Fitting an antibody Fv to 6-carboxy-5,6,7,8-tetrahydropterin synthase

The site on this Verrucomicrobiota enzyme posed a problem of mixed chemistry. Its helices and loops set acidic side chains among aromatic rings, so a binder had to cover greasy surface without stripping water from charges it could not pair.

Target sequence: MFTVTKEFRFEAAHALPHLPEGHKCRRLHGHSYKFRVEVDGELDERGFVIDYAEISAEVNPIVDYLDHKNLNDLFDFHTSAENLAKWIFDELSKTLAVSRIVLFETANTSVIYPAR

Starting Fv, heavy chain then light: VH: EVQLQESGPSLVKPSQTLSLTCSVTGDSVTEDPWSWIRKFPGNKLEYMGYIYFRGYQSYHPSLKSRISITRDTSKNQYYLQLNSVTTEDTATYYCARRPNRYWGQGTSVTVSS VL: DIVLTQSPATLSVTPGDSVSLSCRASQSDLIVFHWYQQKSHESPRLLIKYDFMLASGIPSRFSGSGSGTDFTLSINSVETEDFGMYFCQQSYLRSTTFGGGTKLEIK

A model of the two together, with the target as the first chain:
Amino acid sequence: MFTVTKEFRFEAAHALPHLPEGHKCRRLHGHSYKFRVEVDGELDERGFVIDYAEISAEVNPIVDYLDHKNLNDLFDFHTSAENLAKWIFDELSKTLAVSRIVLFETANTSVIYPAR
Amino acid sequence: EVQLQESGPSLVKPSQTLSLTCSVTGDSVTEDPWSWIRKFPGNKLEYMGYIYFRGYQSYHPSLKSRISITRDTSKNQYYLQLNSVTTEDTATYYCARRPNRYWGQGTSVTVSS
Amino acid sequence: DIVLTQSPATLSVTPGDSVSLSCRASQSDLIVFHWYQQKSHESPRLLIKYDFMLASGIPSRFSGSGSGTDFTLSINSVETEDFGMYFCQQSYLRSTTFGGGTKLEIK
Repeated sequence: MFTVTKEFRFEAAHALPHLPEGHKCRRLHGHSYKFRVEVDGELDERGFVIDYAEISAEVNPIVDYLDHKNLNDLFDFHTSAENLAKWIFDELSKTLAVSRIVLFETANTSVIYPAR
Repeated sequence: EVQLQESGPSLVKPSQTLSLTCSVTGDSVTEDPWSWIRKFPGNKLEYMGYIYFRGYQSYHPSLKSRISITRDTSKNQYYLQLNSVTTEDTATYYCARRPNRYWGQGTSVTVSS
Repeated sequence: DIVLTQSPATLSVTPGDSVSLSCRASQSDLIVFHWYQQKSHESPRLLIKYDFMLASGIPSRFSGSGSGTDFTLSINSVETEDFGMYFCQQSYLRSTTFGGGTKLEIK
């Protein structure tokens, strides 16, 4: 069993207006998002779990959709890191056997979906 | 300014397929989720589904077996196909951009023998 | 499925009155509420998005409030142009449902 990973980035803004007054995330703000796609599996006859190019082909349209956008214009759910990670996982699962998404809003904070 | 306009038949017989077109101006059907919503005679709204930037669809579970939403990017249009209609499908049908700031005018469809 | 219950079904008021329209969800947590107005022979118009955010071009007499499963649309000093149907909508990821509507009518 191996895990293949690839990381992707996008820039986006959003607000979380359901948060209490005074919370800074209630106002419009931006993040430099990073997420890691993880695929668990055994080697195929080529010696790969999955080719990195296959991952990129499916992920790049999602990155293009999110990049340089206001996420509140794209979605009608609260755009917490948890909800974004789940959305990315669910979208990729339509075409990839993705095992986990790890989404970073900052260099040192992240969400893993699904949980290990 | 984004504008959406529904077109299609106003009367469909039971067991036939309902086919509607949404024509979009002021935006591209490739950029956002594009939805179909219907309003039944009792003023109940039902979110039927959408097609979005990747060309994939998401459908209301109760409709999944007989609904299809597709698009034609060269005409900047997207479509609803609802198979095997019954009188319970009589409604006003709307196309709408997601997140829903822009709605079409609606088209009234009656399913009757 | 999440069920949205709007109340009252009909509300008869005189222009100048202030009113509150209720929307209650059958389940709690992570629900985003949107509010729409639909006048006779018109398409729905977004009033409030993301629980409390006034949509572009909507007068400040409209506001959203609430928490958890209970949300309210308030109209301060109803104007004659405000009569019509009001729908709440919830979203959680891919789940989207509408409430049954409240009719706001002139007394």

Residues are numbered sequentially along each chain, without an antibody numbering scheme. All structures and effects on binding came from computational prediction, and none was measured.

At the start, heavy Phe53 rested on the target's Pro61, Ile62, Tyr65 and Trp87, while heavy Arg54 paired with its Glu58 and Glu91. The light chain lay mostly over the target's loops, around Pro17 and from Phe75 to His78. Each round altered the best design so far, called the parent. Below, binder residues are marked heavy or light, and unmarked residues belong to the target.

Round 1. With light L30D, the binder was predicted to bind better. Light Leu30, in CDR-L1, had no steady partner, whereas the aspartate formed a hydrogen bond with Asn83. A carboxylate can accept a bond from an amide as leucine cannot, which probably explained the gain. Elsewhere, heavy Pro33 met Tyr65, and light Asp51 lost its hydrogen bond to His78. This variant became the parent.

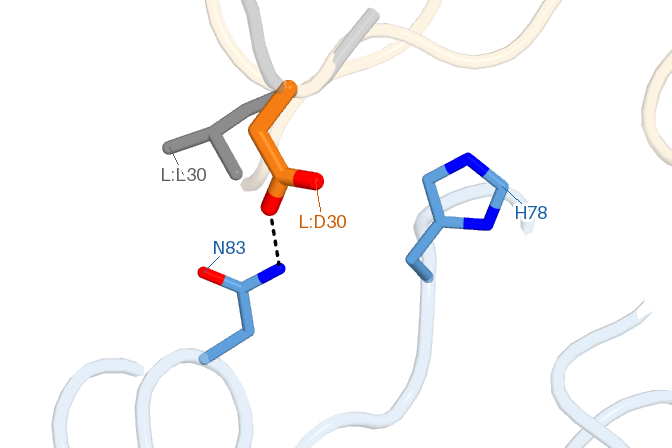
Light L30D near the target's His78 and Asn83, with the old side chain gray, the new one orange and target residues blue. Throughout, dashed lines are the polar contacts of just the one model drawn; the text follows the consensus of the predictions, so the two can differ.

Round 2. Heavy Y52F + light Y50E made predicted binding far worse. Heavy Tyr52 had touched Glu91 and hydrogen-bonded to it. Light Tyr50, in CDR-L2, had nestled among Pro17, Asn72, Asp76, Phe77 and His78, bonding to the backbone of Phe75 and Phe77. The variant could not be placed reliably on the target. Trading that ring for a carboxylate near Asp76 was a plausible cause, but the two edits were not separated. The parent was kept.

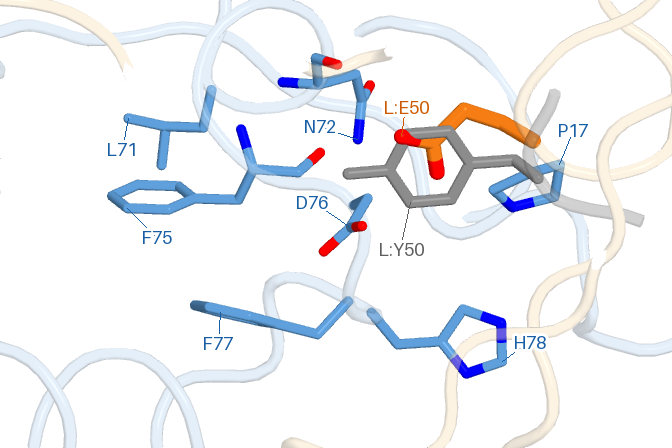
Light Y50E beside the target's Pro17, Asn72 and Phe75 to His78.

Round 3. Once light Y50K was introduced, the modelled interaction weakened. Again no trustworthy arrangement emerged, so the lysine's contacts were unknown. A positive charge might seem suited to the neighborhood of Asp76, but the result suggested that this spot needed tyrosine's broad ring and hydrogen bonding. The edit was dropped.

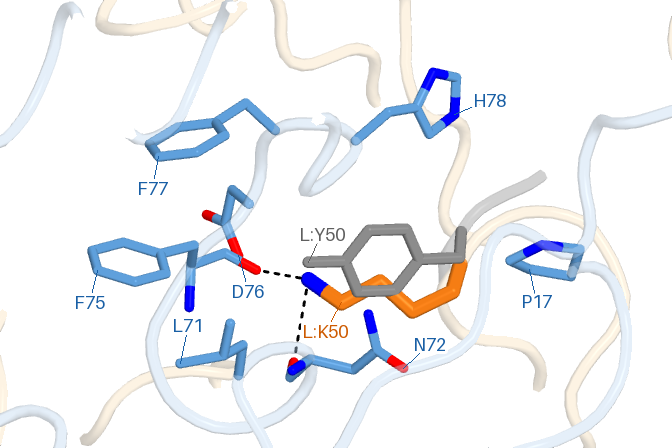
Light Y50K with the target's Pro17, Asn72 and Phe75 to His78.

Round 4. Predicted affinity for the heavy F53I + light L93S variant went down. Heavy Phe53, in CDR-H2, had spanned Pro61, Ile62, Tyr65 and Trp87, but isoleucine reached only Tyr65. Light Leu93, in CDR-L3, had leaned on Phe77, Asn83 and Lys86, whereas serine merely grazed Phe77 and Lys86. Both smaller side chains gave up nonpolar contact, so either or both could have been responsible. Neither was retained.

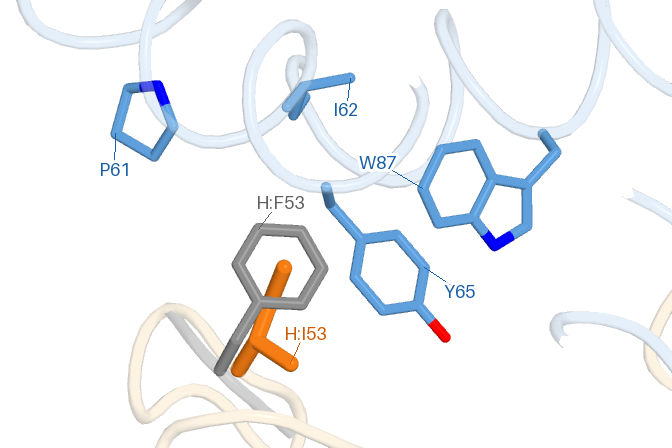
Heavy F53I against the target's Pro61, Ile62, Tyr65 and Trp87.

Round 5. As for light V32D, the binder ended up with far worse predicted binding. The valine had sat against Phe77 and His78, and the model found no dependable fit for the variant. A carboxylate there would presumably have shed water beside an aromatic ring while lying close to the like charge of Asp76. The parent stood.

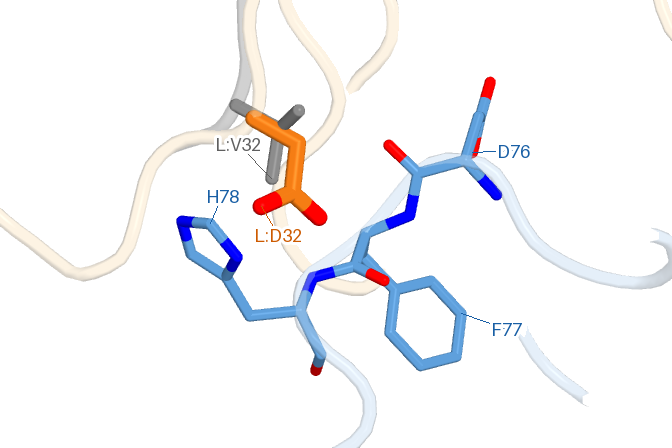
Light V32D, laid onto the parent's pose, near the target's Asp76, Phe77 and His78.

Round 6. Heavy Y52G made the binder bind better in the prediction. The tyrosine's contact and hydrogen bond with Glu91 disappeared, and glycine supplied no lasting replacement. However, heavy Arg54 now lay against Pro61 and Glu91, and heavy Pro99 reached Phe75. Removing the ring may have let these neighbors settle closer, outweighing the lost bond. This variant became the parent.

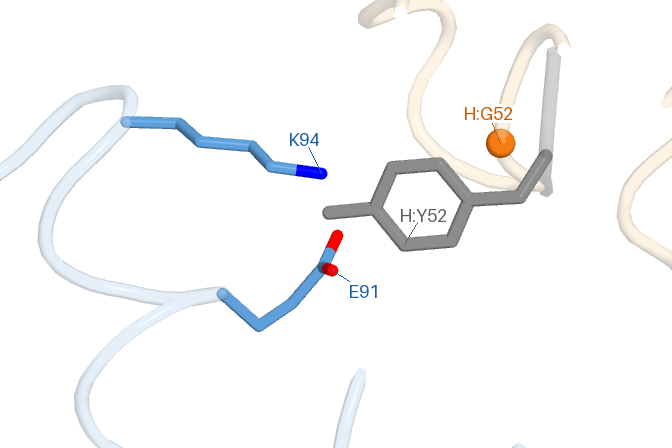
Heavy Y52G near the target's Glu91 and Lys94.

Round 7. Once heavy S58Y + light S91A were introduced, the computed interaction strengthened. Heavy position 58 had no consistent partner before or after. Light Ala91 stayed against Asp76 without the serine's hydrogen bond. Meanwhile, light Tyr92 gained a hydrogen bond to Asn83, and heavy Arg54 left Pro61. The edited residues' own contacts did not explain the improvement, and both edits were carried forward.

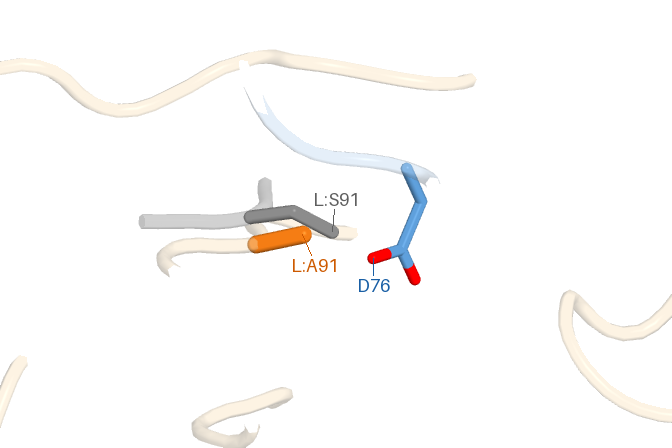
Light S91A next to the target's Asp76.

Round 8. Predicted affinity for heavy E31S + light V32A went up. Heavy residue 31, in CDR-H1, only brushed Tyr65 in either form. Light Ala32 preserved the valine's contacts with Phe77 and His78, and the backbone of light Ile31 gained a hydrogen bond to His78. A smaller nonpolar group may have allowed a closer approach, though removing a negative charge near an acidic target could also have helped. Both edits entered the parent.

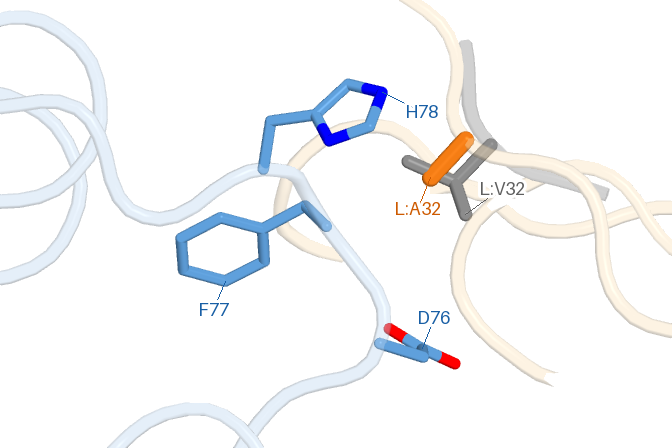
Light V32A facing the target's Asp76, Phe77 and His78.

Round 9. With heavy P99N + light D51S, the binder was expected to bind about as well as before. Heavy Pro99, in CDR-H3, had covered Leu74, Phe75 and Asp76, while asparagine only skimmed Asp73. Light Ser51 gave up the aspartate's faint contacts with His18 and His78, and light Tyr92 lost its bond to Asn83. The contacts did not reveal why these losses cost so little. The parent was unchanged.

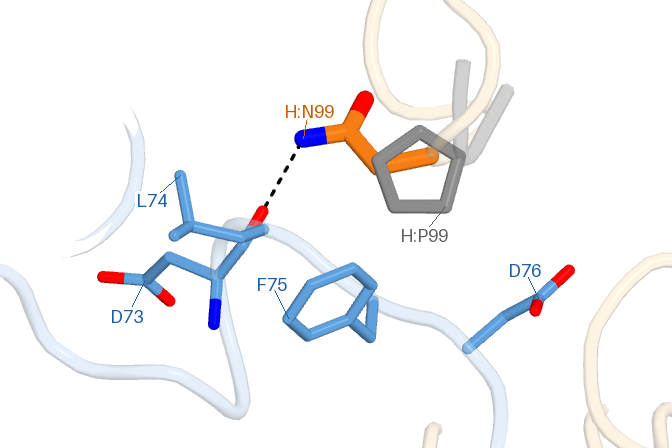
Heavy P99N alongside the target's Asp73, Leu74, Phe75 and Asp76.

Round 10. Heavy R98K made no real difference to predicted binding. Lysine maintained the salt bridge that the CDR-H3 arginine had made with Asp76, as one long, positive side chain often can for another. The parent kept its arginine.

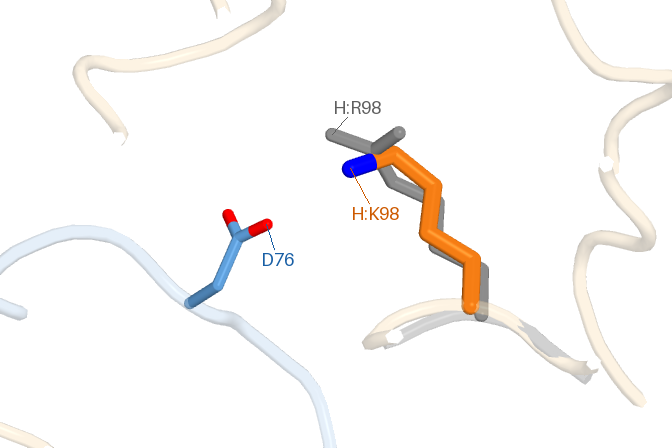
Heavy R98K with the target's Asp76.

Round 11. After heavy R98N + light I31L, the modelled interaction persisted essentially unaltered. Neutral heavy Asn98 lost the salt bridge to Asp76, suggesting that the pairing had contributed little, perhaps because water competed for both charges. Light Leu31 retained the hydrogen bond to His78, which came from the backbone and needed no particular side chain. Neither edit was adopted.

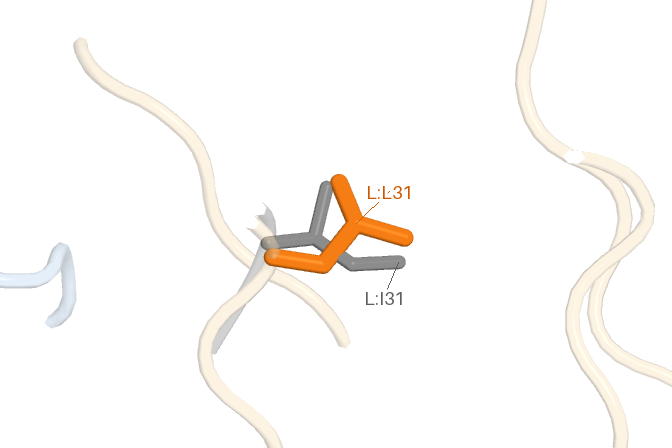
Light I31L, with no target residue close enough to be drawn.

Round 12. Predicted affinity for light M53Q + light R94G stayed about the same. Glutamine lay against Pro17 as methionine had, while glycine gave up the arginine's salt bridge to Glu91. Also lost were the salt bridge from light Lys49 to Asp73, the contact of light Phe52 with Pro17 and the bond from light Tyr92 to Asn83. These interactions appeared dispensable, but the parent remained in place.

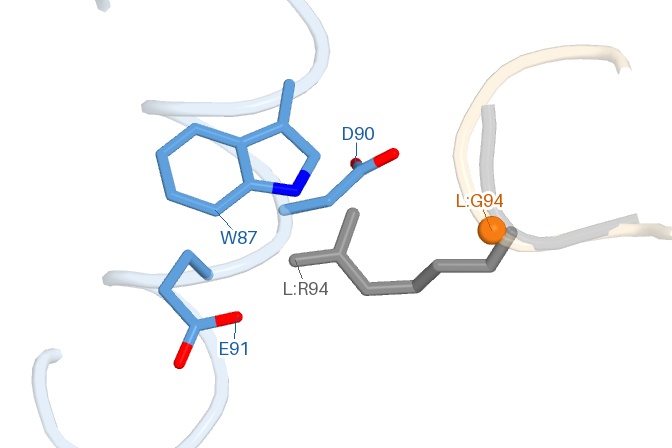
Light R94G near the target's Trp87, Asp90 and Glu91.

Round 13. As for heavy Y56F, predicted binding ended up much as before. Both rings rested on Lys94 and Thr95, so the hydroxyl seemed to add little to this CDR-H2 contact. The tyrosine stayed.

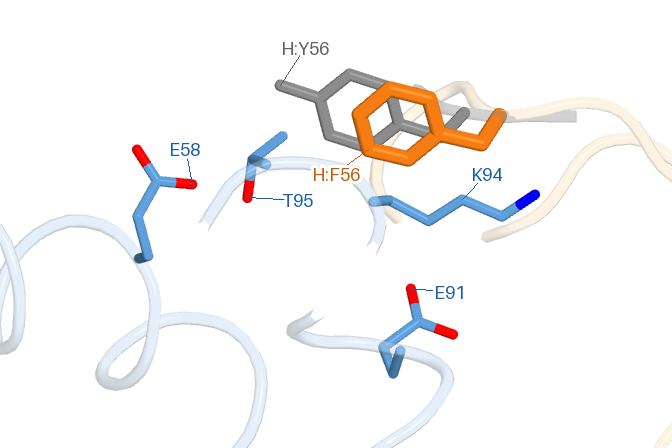
Heavy Y56F beside the target's Lys94 and Thr95.

Round 14. Light D30N + light F52V improved predicted binding. Light Asn30 kept the hydrogen bond to Asn83 without a charge, and light Val52 touched Pro17 as phenylalanine had. Light Tyr50 exchanged its backbone bond with Phe77 for one with Asn72, light Asp51 settled against His18, and heavy Arg98 drew against Asp76. Heavy Pro33 left Tyr65, and light Lys49 parted from Asp73. Less negative charge or less bulk may have permitted this reseating, but neither edit was tested alone. Both passed into the parent.

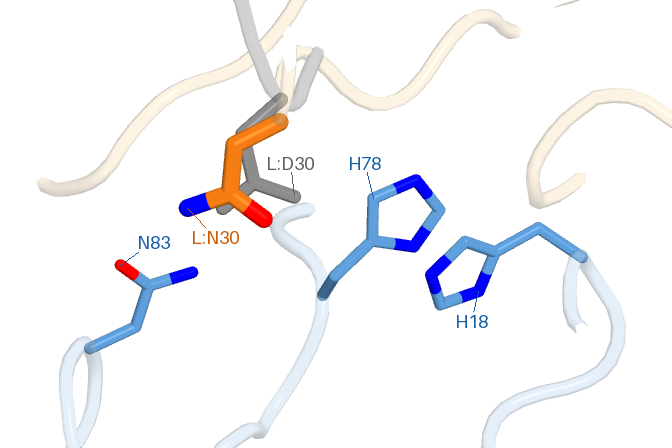
Light D30N with the target's His18, His78 and Asn83.

Round 15. Once light D51Q + light R94H were introduced, the predicted interaction held about level. Light Gln51 traded contact with His18 for a hydrogen bond to His78. Light Arg94 had no stable partner in this parent, whereas histidine touched Trp87 and bonded to Asp90. Heavy Gln57 and heavy Tyr58 gained bonds to Lys94 and Glu91, respectively. These gains may have been offset as heavy Arg54 and heavy Arg98 eased away from Glu91 and Asp76, and light Tyr50 lost its bond to Asn72. The edits were not kept.

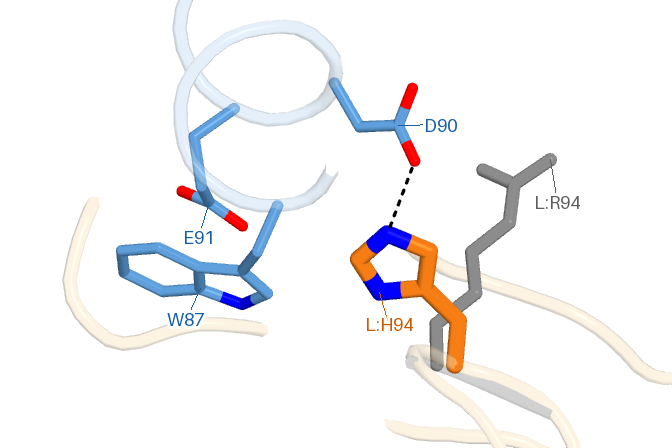
Light R94H near the target's Trp87, Asp90 and Glu91.

The best design was the one from round 14, carrying heavy E31S + Y52G + S58Y and light L30N + V32A + F52V + S91A. It had a confidently modelled interface and was predicted to bind far better than the start.

Final sequence: VH: EVQLQESGPSLVKPSQTLSLTCSVTGDSVTSDPWSWIRKFPGNKLEYMGYIGFRGYQYYHPSLKSRISITRDTSKNQYYLQLNSVTTEDTATYYCARRPNRYWGQGTSVTVSS VL: DIVLTQSPATLSVTPGDSVSLSCRASQSDNIAFHWYQQKSHESPRLLIKYDVMLASGIPSRFSGSGSGTDFTLSINSVETEDFGMYFCQQAYLRSTTFGGGTKLEIK

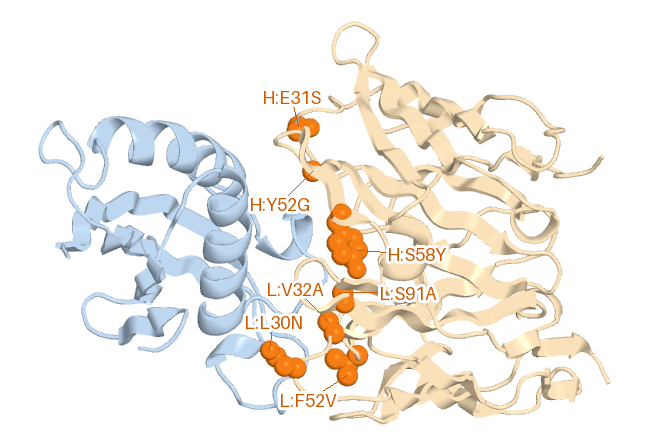
The final complex, with the target pale blue, the binder pale orange and side chains that differ from the start as orange spheres.

The predictions favored tyrosine at light 50 against the Phe75 to His78 loop, with a small nonpolar residue at light 32 and a hydrogen-bonding partner for Asn83 at light 30. They also favored keeping heavy Phe53 over Ile62, Tyr65 and Trp87, and light Leu93 by Phe77, although these were only changed together. Heavy Arg54 paired with Glu58 and Glu91 in both the starting and final designs but was never varied. Glycine was preferred to tyrosine at heavy 52, and either aromatic ring tried served at heavy 56. The salt bridges from heavy 98 and light 94 appeared optional. The changes to avoid were a charge at light 50, an acid at light 32, and shrinking heavy 53 and light 93 together.